Interviewer: The target is Protein TonB from Idiomarina: MKQALIAATLSFFIVSCASTEEATIPANQFLNLTAEEDADEVEQYWQVKNRAAPMYPPEAARNRVNGCVDLIFGIGSDGTVEGYRIESSYPKGVFDDYAAAALMKWTYEAAPENSERIPVLTHVQLNFTVEDSGPDPKYDTNCKDEENS

The starting binder is: MINIKVKLIPLEKLSEKARELISRFGLVAEVLDEDDHEEISKLLREDIKSLKDVKIVEIIVDKEDDFIIVQFIPN

Backbone model:
């Protein structure tokens, strides 16, 4: 019963468009800024307008499960998120839907230098942690590897 | 990178006033309006030292296991 509200929200995003043969892939002229060395360039094209935090999954919180989701997503020419792909997540399937639900609500405004509103592909990692849950080597291995925070 | 953090607080650690107020919000009070969120957040900051100076994003009551889940933005 409590499922009903969610299905409508997510489907709405996916369905909203499109002359559709193009909708299955982000095959339009997205500028690919997903490489780590390009991350600083994203702000020259799009700046965050609204970036609501994902909800922590209640069952994961109860069980003190920490995790992360790495996503690639497109910022479309209207400043909304146009599609995403989960590159990796830990634990599998635990945080994925919650991360995606928040990401699909994010909005961006074009940077002053991006008058043409060039759409971009970018990357984000969302880390979910329970404070004071103690050491978590599996989280450290899966979510903190190669991270230069 | 974006950090989403929660703290689990047993209901018994809260003041009687906070517990009474929380008990009035539904069986699963995952959705609080702005006034209720603000009121409960104020009481939590009074009761829980580590929450005093953080921004509380979401409060979820788990009456089955007698705790609340507080999502916050770390300093």
């Amino acid at each position: 019963m409590k499922q009903a509200l969610i299905a409508a929200t997510l489907s709405f995003f996916i369905v909203s468009c499109a002359s559709t043969e193009e909708a299955t892939i982000p095959a339009n002229q997205f500028l690919n800024l997903t490489a780590e060395e390009d991350a600083d360039e994203v702000e020259q094209y799009w700046q965050v307008k609204n970036r609501a935090a994902p909800m922590y999954p209640p069952e994961a919180a109860r069980n003190r499960v920490n995790g992360c989701v790495d996503l690639i997503f497109g910022i479309g020419s209207d400043g909304t998120v146009e599609g995403y792909r989960i590159e990796s997540s830990y634990p599998k399937g635990v945080f994925d839907d919650y991360a995606a639900a928040a990401l699909m609500k994010w909005t961006y405004e074009a940077a002053p230098e991006n008058s043409e509103r060039i759409p971009v592909l970018t990357h984000v990692q969302l880390n979910f942690t329970v404070e004071d849950s103690g050491p978590d080597p599996k989280y450290d291995t899966n979510c903190k590897d190669e991270e230069n925070s | 990178m974006i950090n989403i953090k929660v703290k689990l607080i047993p209901l018994e650690k809260l003041s009687e006033k906070a517990r009474e107020l929380i008990s009035r919000f539904g069986l699963v009070a995952e959705v609080l309006d702005e006034d209720d969120h603000e009121e409960i957040s104020k009481l939590l900051r009074e009761d829980i030292k580590s929450l005093k100076d953080v921004k509380i994003v979401e409060i979820i009551v788990d009456k089955e296991d007698d705790f609340i889940i507080v999502q916050f933005i770390p300093n």

Designer: Every structure and outcome here is a computed prediction, with no laboratory measurement behind it.

Interviewer: The first design makes the binder replacements I4R, I60V, D65E and F72N. What do the original residues touch?

Designer: On the target, Ile4 packs against Pro54, Leu126 and Phe128, Ile60 against Met55, and Phe72 against Glu131, while Asp65 grazes Arg62. The predicted loss is large, and no reliable pose emerges. Placing a charge in Ile4's hydrophobic site is a plausible cause.

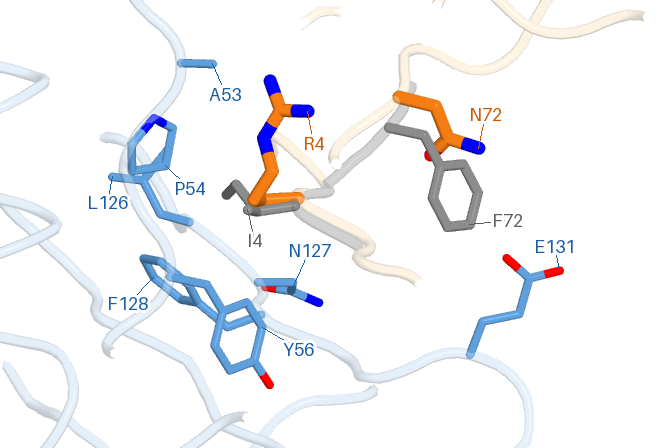
I4R and F72N near target Pro54, Leu126, Phe128 and Glu131, with old side chains gray, new ones orange and target residues blue. Here and below, any dashes link polar atoms that lie close in one sampled model; the text counts only contacts that most of the models share.

Interviewer: What about N3Y, K5N, K7R and F67Y?

Designer: Asn3 hydrogen-bonds to target Asn127, Lys5 brushes Thr129, Lys7 forms salt bridges with Glu131 and Asp132, and Phe67 lies against Arg62. The combination is expected to reduce affinity. Asn5 gains a hydrogen bond to Thr129, but Tyr3 merely packs, Arg7 keeps only the Glu131 bridge, and Tyr67 loses steady contact. Those sacrifices may outweigh the new bond.

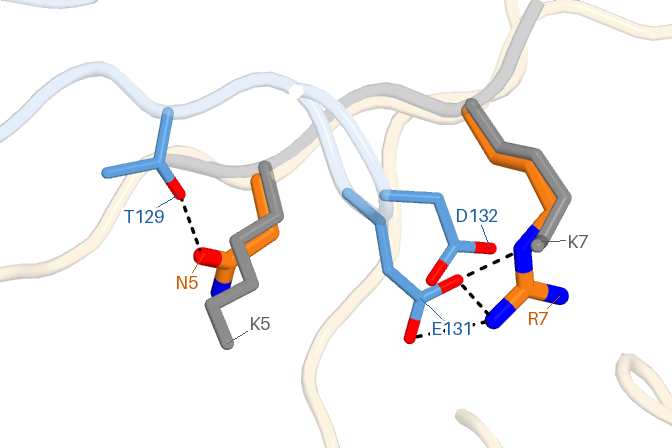
K7R and K5N beside target Thr129, Glu131 and Asp132.

Interviewer: And M1I, I4E and V6T?

Designer: Met1 rests on target Asn127. Ile4 and Val6 pair their backbones with the target's strand, and Val6's side chain meets Tyr56 and Val130. The predicted effect is strongly negative, with no trustworthy pose. Making two hydrophobic positions polar probably undermines that pairing.

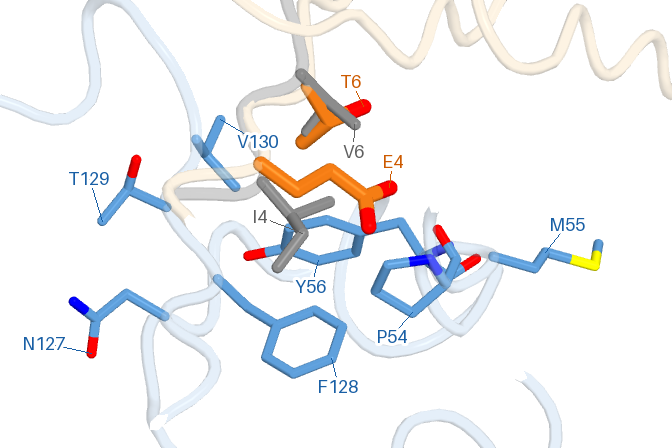
I4E and V6T near target Pro54, Tyr56, Phe128 and Val130.

Interviewer: Next come I2K, K7Q, F67Y and I69Y.

Designer: Ile2 nestles among target Arg51, Trp106, Val124 and Leu126. Lys7 holds its two salt bridges, Phe67 contacts Arg62, and Ile69 contacts Ala61. This is a predicted loss. Lys2 leaves Trp106 and Leu126 and brings positive charge near Arg51, which likely repels it. Gln7 also gives up both bridges.

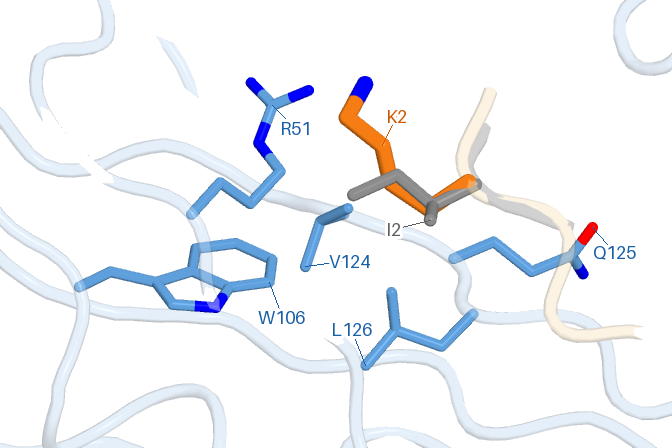
I2K among target Arg51, Trp106, Val124 and Leu126.

Interviewer: How do M1Y, I2T, N3W and K5L fare?

Designer: Met1 and Asn3 contact target Asn127, Ile2 fills the Trp106 pocket, and Lys5 skims Thr129. Affinity is expected to fall. Tyr1 hydrogen-bonds to Asn148, Thr2 does so to Arg51, and Trp3 packs broadly. However, Thr2 no longer reaches Trp106 or Val124, suggesting that polar bonds cannot make up for an underfilled pocket.

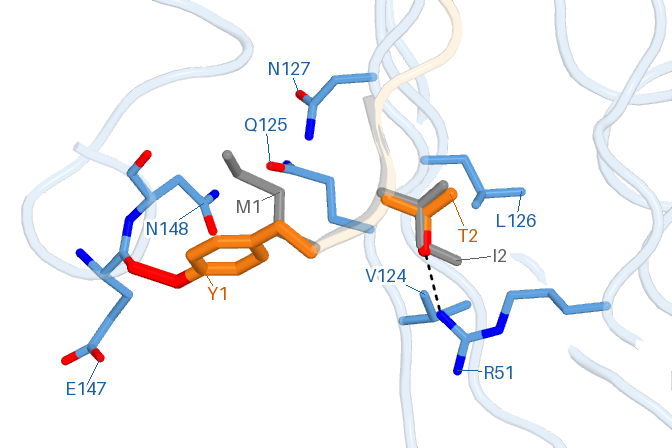
I2T and M1Y near target Arg51, Leu126 and Asn148.

Interviewer: What happens with M1V, I2M, K7Y and L8V?

Designer: Beforehand, Met1 touches target Asn127, Ile2 sits by Trp106, Lys7 bridges to Glu131 and Asp132, and Leu8 meets Ala61 and Arg64. The predicted effect is positive, so this becomes the template. Met2 keeps Arg51, Trp106 and Leu126 while trading Val124 for Ala53, and Tyr7 lies on Glu131. Flexible, nonpolar methionine may fit the pocket well, though no replacement is isolated. Lys7's bridges appear dispensable.

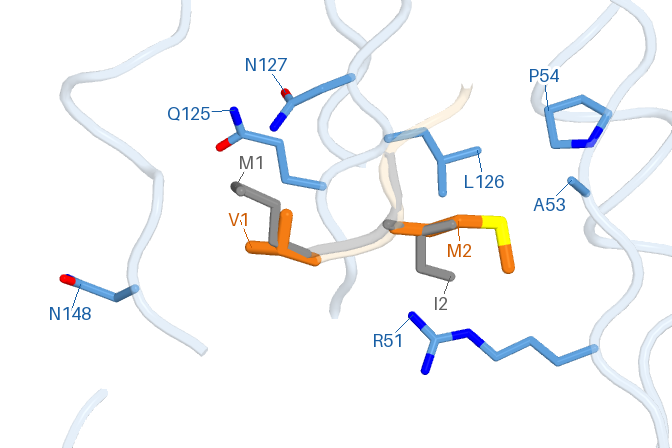
I2M and M1V near target Arg51, Ala53, Leu126 and Asn127.

Interviewer: On that template, what do V1Q, N3S and I4T do?

Designer: Val1 has only glancing contacts, Asn3 bonds to target Asn127, and Ile4 covers Pro54, Leu126 and Phe128. The result is a large predicted loss. Gln1 bonds to Gln125 and Asn127, but Ser3 loses its hydrogen bond. Thr4 preserves the backbone pairing yet packs only on Phe128, so pairing alone seems insufficient.

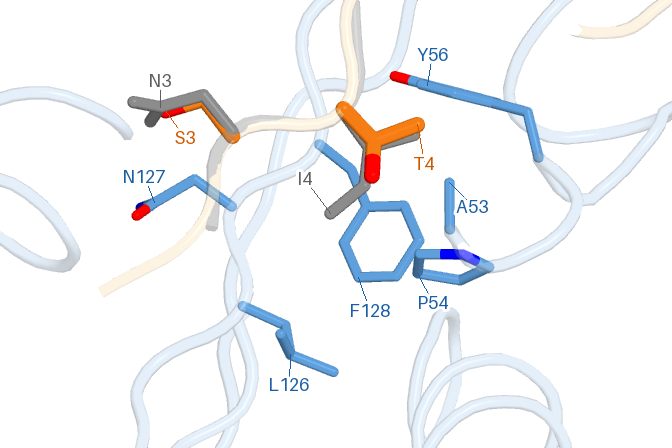
I4T and N3S by target Pro54, Leu126, Asn127 and Phe128.

Interviewer: Consider V8M, E30I, D65F and I69M.

Designer: Val8 touches target Ala61, Glu30 grazes Met55, Asp65 forms a salt bridge with Arg62, and Ile69 packs on Pro58 and Ala61. These replacements are expected to reduce affinity. Met8 adds contact with Arg62, but Phe65 cannot keep the bridge and Met69 shifts to Tyr56. A poorer fit against the target's helix may be responsible.

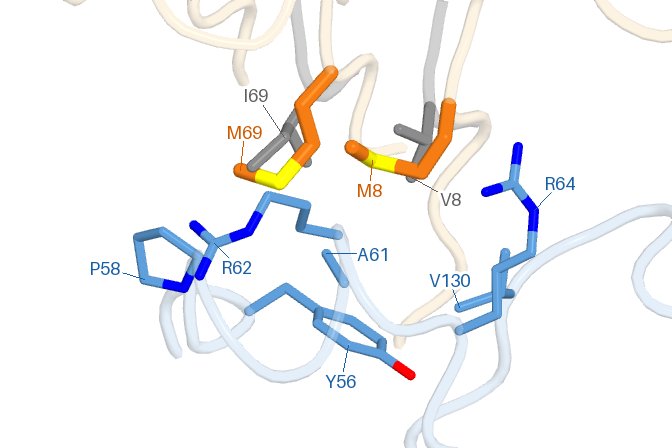
V8M and I69M near target Tyr56, Pro58, Ala61 and Arg62.

Interviewer: What of V1N, K5H and S50K?

Designer: Val1 and Lys5 touch the target lightly, and Ser50 has no lasting contact. Predicted affinity is essentially unchanged, and the template stays. Asn1 hydrogen-bonds to target Arg51 and Gln125, His5 to Thr129, and Lys50 bridges to Glu131 and Asp132. Exposed polar contacts compete with water, which may limit their value.

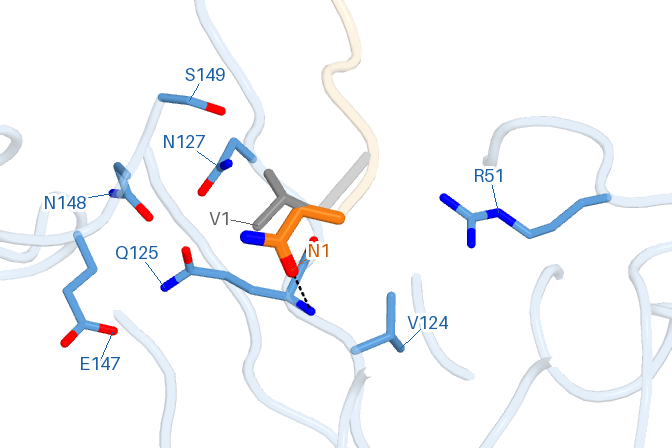
V1N near target Arg51, Gln125 and Asn127.

Interviewer: And K5I, D62S and I69F?

Designer: Lys5 brushes target Thr129 and Glu131, binder Asp62 has no stable partner, and Ile69 rests on Pro58 and Ala61. The predicted effect is negative. Phe69 keeps both partners, Ile5 packs on Glu131, and Ser62 grazes target Arg62. The contacts offer no clear explanation.

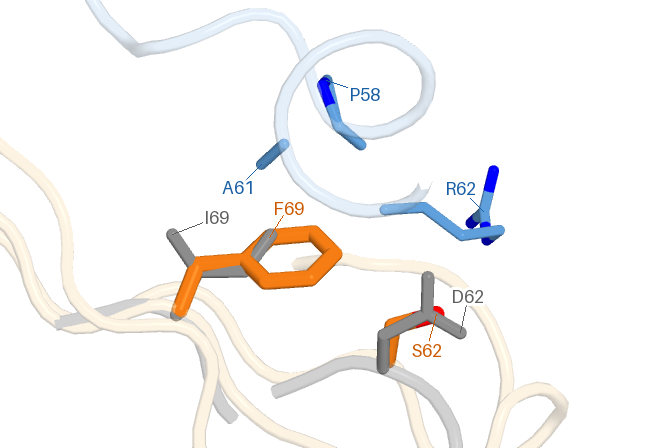
I69F and D62S by target Pro58, Ala61 and Arg62.

Interviewer: Suppose the replacements are M2K, E58A and Q71E.

Designer: Met2 occupies the target's Trp106 pocket, Glu58 lies on Met55, and Gln71 bonds to Pro54's backbone. A loss is predicted, and the binder adopts a different pose. Lys2 retains just a backbone bond to Gln125, while Ala58 and Glu71 move to Ala53. Again, lysine seems unsuited to that pocket.

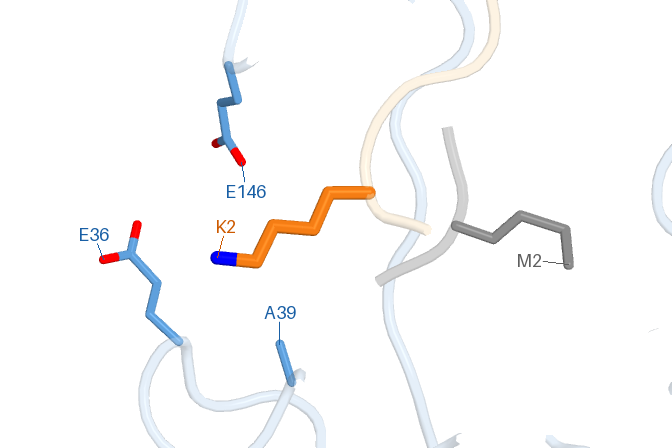
M2K, with the old binder overlaid on the new pose, and target Glu36, Ala39 and Glu146.

Interviewer: How about V1I, M2F, I4Y and Y7W?

Designer: Val1 barely engages the target, Met2 and Ile4 fill their hydrophobic sites, and Tyr7 leans on Glu131. The design is expected to reduce affinity sharply. Phe2 still contacts Trp106 and Trp7 adds Asp132, but Tyr4 exchanges Phe128 for Ala53. Its ring may be the wrong shape for this site.

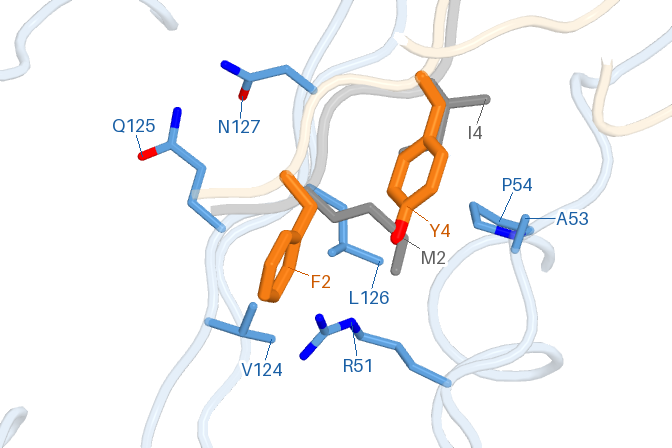
I4Y and M2F near target Arg51, Ala53, Pro54 and Leu126.

Interviewer: Now V1N and S50K come with E58A and I73Q.

Designer: Glu58 packs on target Met55, Val1 makes faint contacts, and Ser50 and Ile73 make no steady ones. This gives a predicted gain and becomes the template. Asn1 bonds to Arg51 and Gln125, Lys50 bridges to Asp132, and Tyr7 reaches Asp132 too. Yet V1N and S50K were neutral alongside K5H, and neither Ala58 nor Gln73 steadily touches the target, so the cause is uncertain.

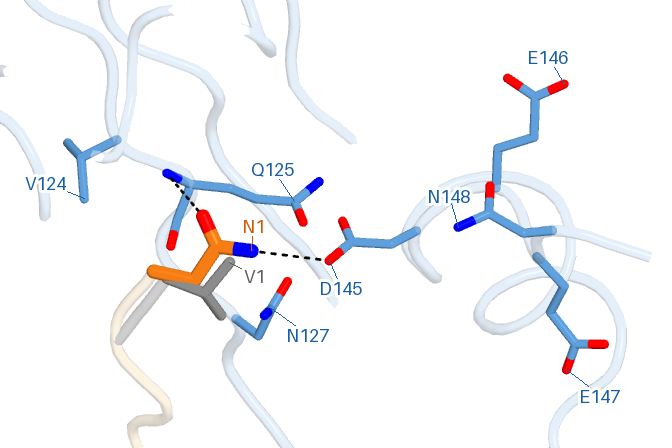
V1N beside target Val124, Gln125 and Asn127.

Interviewer: What follows from I4L, V8A, F67D and F72L?

Designer: Ile4 has its usual hydrophobic partners, Val8 touches target Ala61 and Arg64, Phe67 meets Arg62, and Phe72 meets Glu131. Predicted affinity drops steeply. Asp67 bridges to Arg64, but Leu4 loses Leu126, Ala8 scarcely makes contact, and Leu72 disengages. The combined loss of packing is the likely reason.

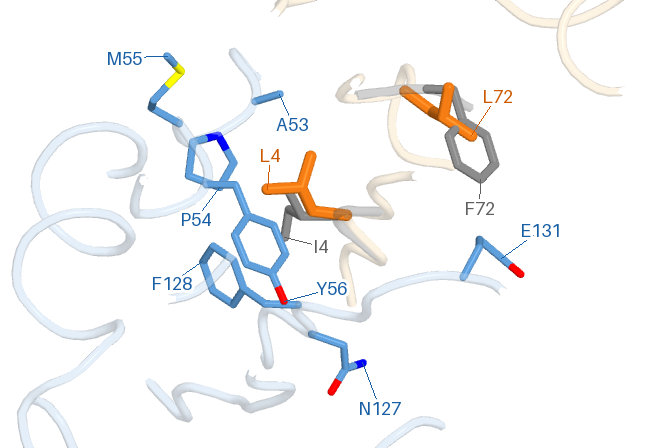
I4L and F72L near target Pro54, Phe128 and Glu131.

Interviewer: Take E20K, D65N and F67Q.

Designer: Glu20, in a binder helix, has no steady target contact. Asp65 bridges to target Arg62, and Phe67 packs against it. The design is expected to enhance affinity and is carried forward as the template. Lys20 stays unengaged and Asn65 only grazes Arg62, but Gln67 hydrogen-bonds to that arginine's backbone. Ile4 also gains Tyr56, and Ile60 gains Pro58. The new bond may help seat the binder.

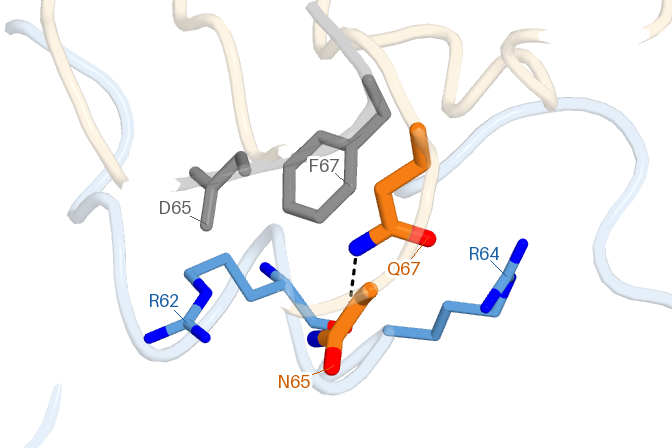
F67Q and D65N beside target Arg62 and Arg64.

Interviewer: And I4Q, K5Y, E64D and Q67E?

Designer: Ile4 contacts target Pro54, Tyr56, Leu126 and Phe128, and Lys5 touches Glu131. Glu64 bridges to Arg62, whose backbone bonds with Gln67. The predicted effect is heavily negative. Gln4 loses Tyr56 and Leu126, Asp64 loses its bridge, and Glu67 swaps the backbone bond for a bridge to target Arg64. Weaker hydrophobic packing probably contributes.

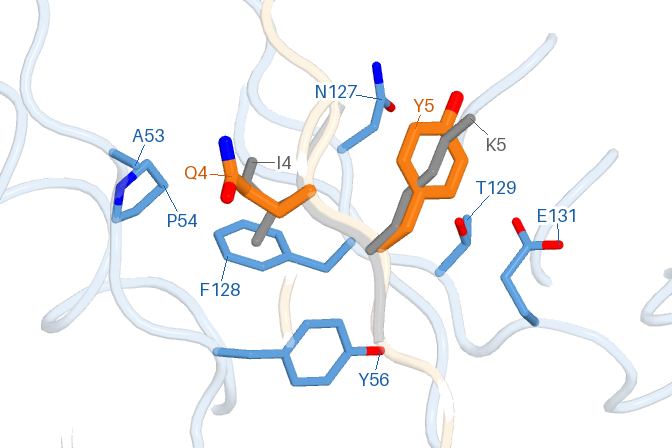
I4Q and K5Y near target Tyr56, Phe128, Thr129 and Glu131.

Interviewer: Which design is best overall?

Designer: The one carrying M1N, I2M, K7Y, L8V, E20K, S50K, E58A, D65N, F67Q and I73Q. It shows a large predicted gain over the start, with a confidently modelled interface. Its sequence is: NMNIKVYVIPLEKLSEKARKLISRFGLVAEVLDEDDHEEISKLLREDIKKLKDVKIVAIIVDKENDQIIVQFQPN

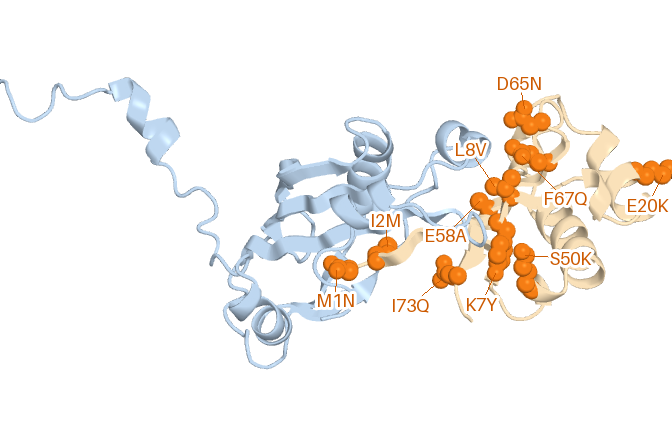
The final complex, with the target pale blue, the binder pale orange and side chains that differ from the start as orange spheres.

Interviewer: What does this target want from a binder?

Designer: The predictions favor a strand whose positions 2, 4 and 6 pair with the target's backbone from Gln125 to Glu131. Their side chains should be hydrophobic: methionine by Trp106, isoleucine by Leu126 and Phe128, and valine by Tyr56 and Val130. Every design replacing Ile4 suffers a large predicted loss, even with leucine, although other replacements always accompany it.

Around that core, they favor binder Asn3 bonding to target Asn127, Ile69 against Ala61, Gln71 bonding to the backbone of Pro54 and Tyr56, and neutral Gln67 at Arg62's backbone. Positions 1 and 7 accept several side chains. The predictions argue against lysine or threonine at position 2, bulkier residues at 69, acids at 67, and giving up hydrophobic packing for exposed polar contacts.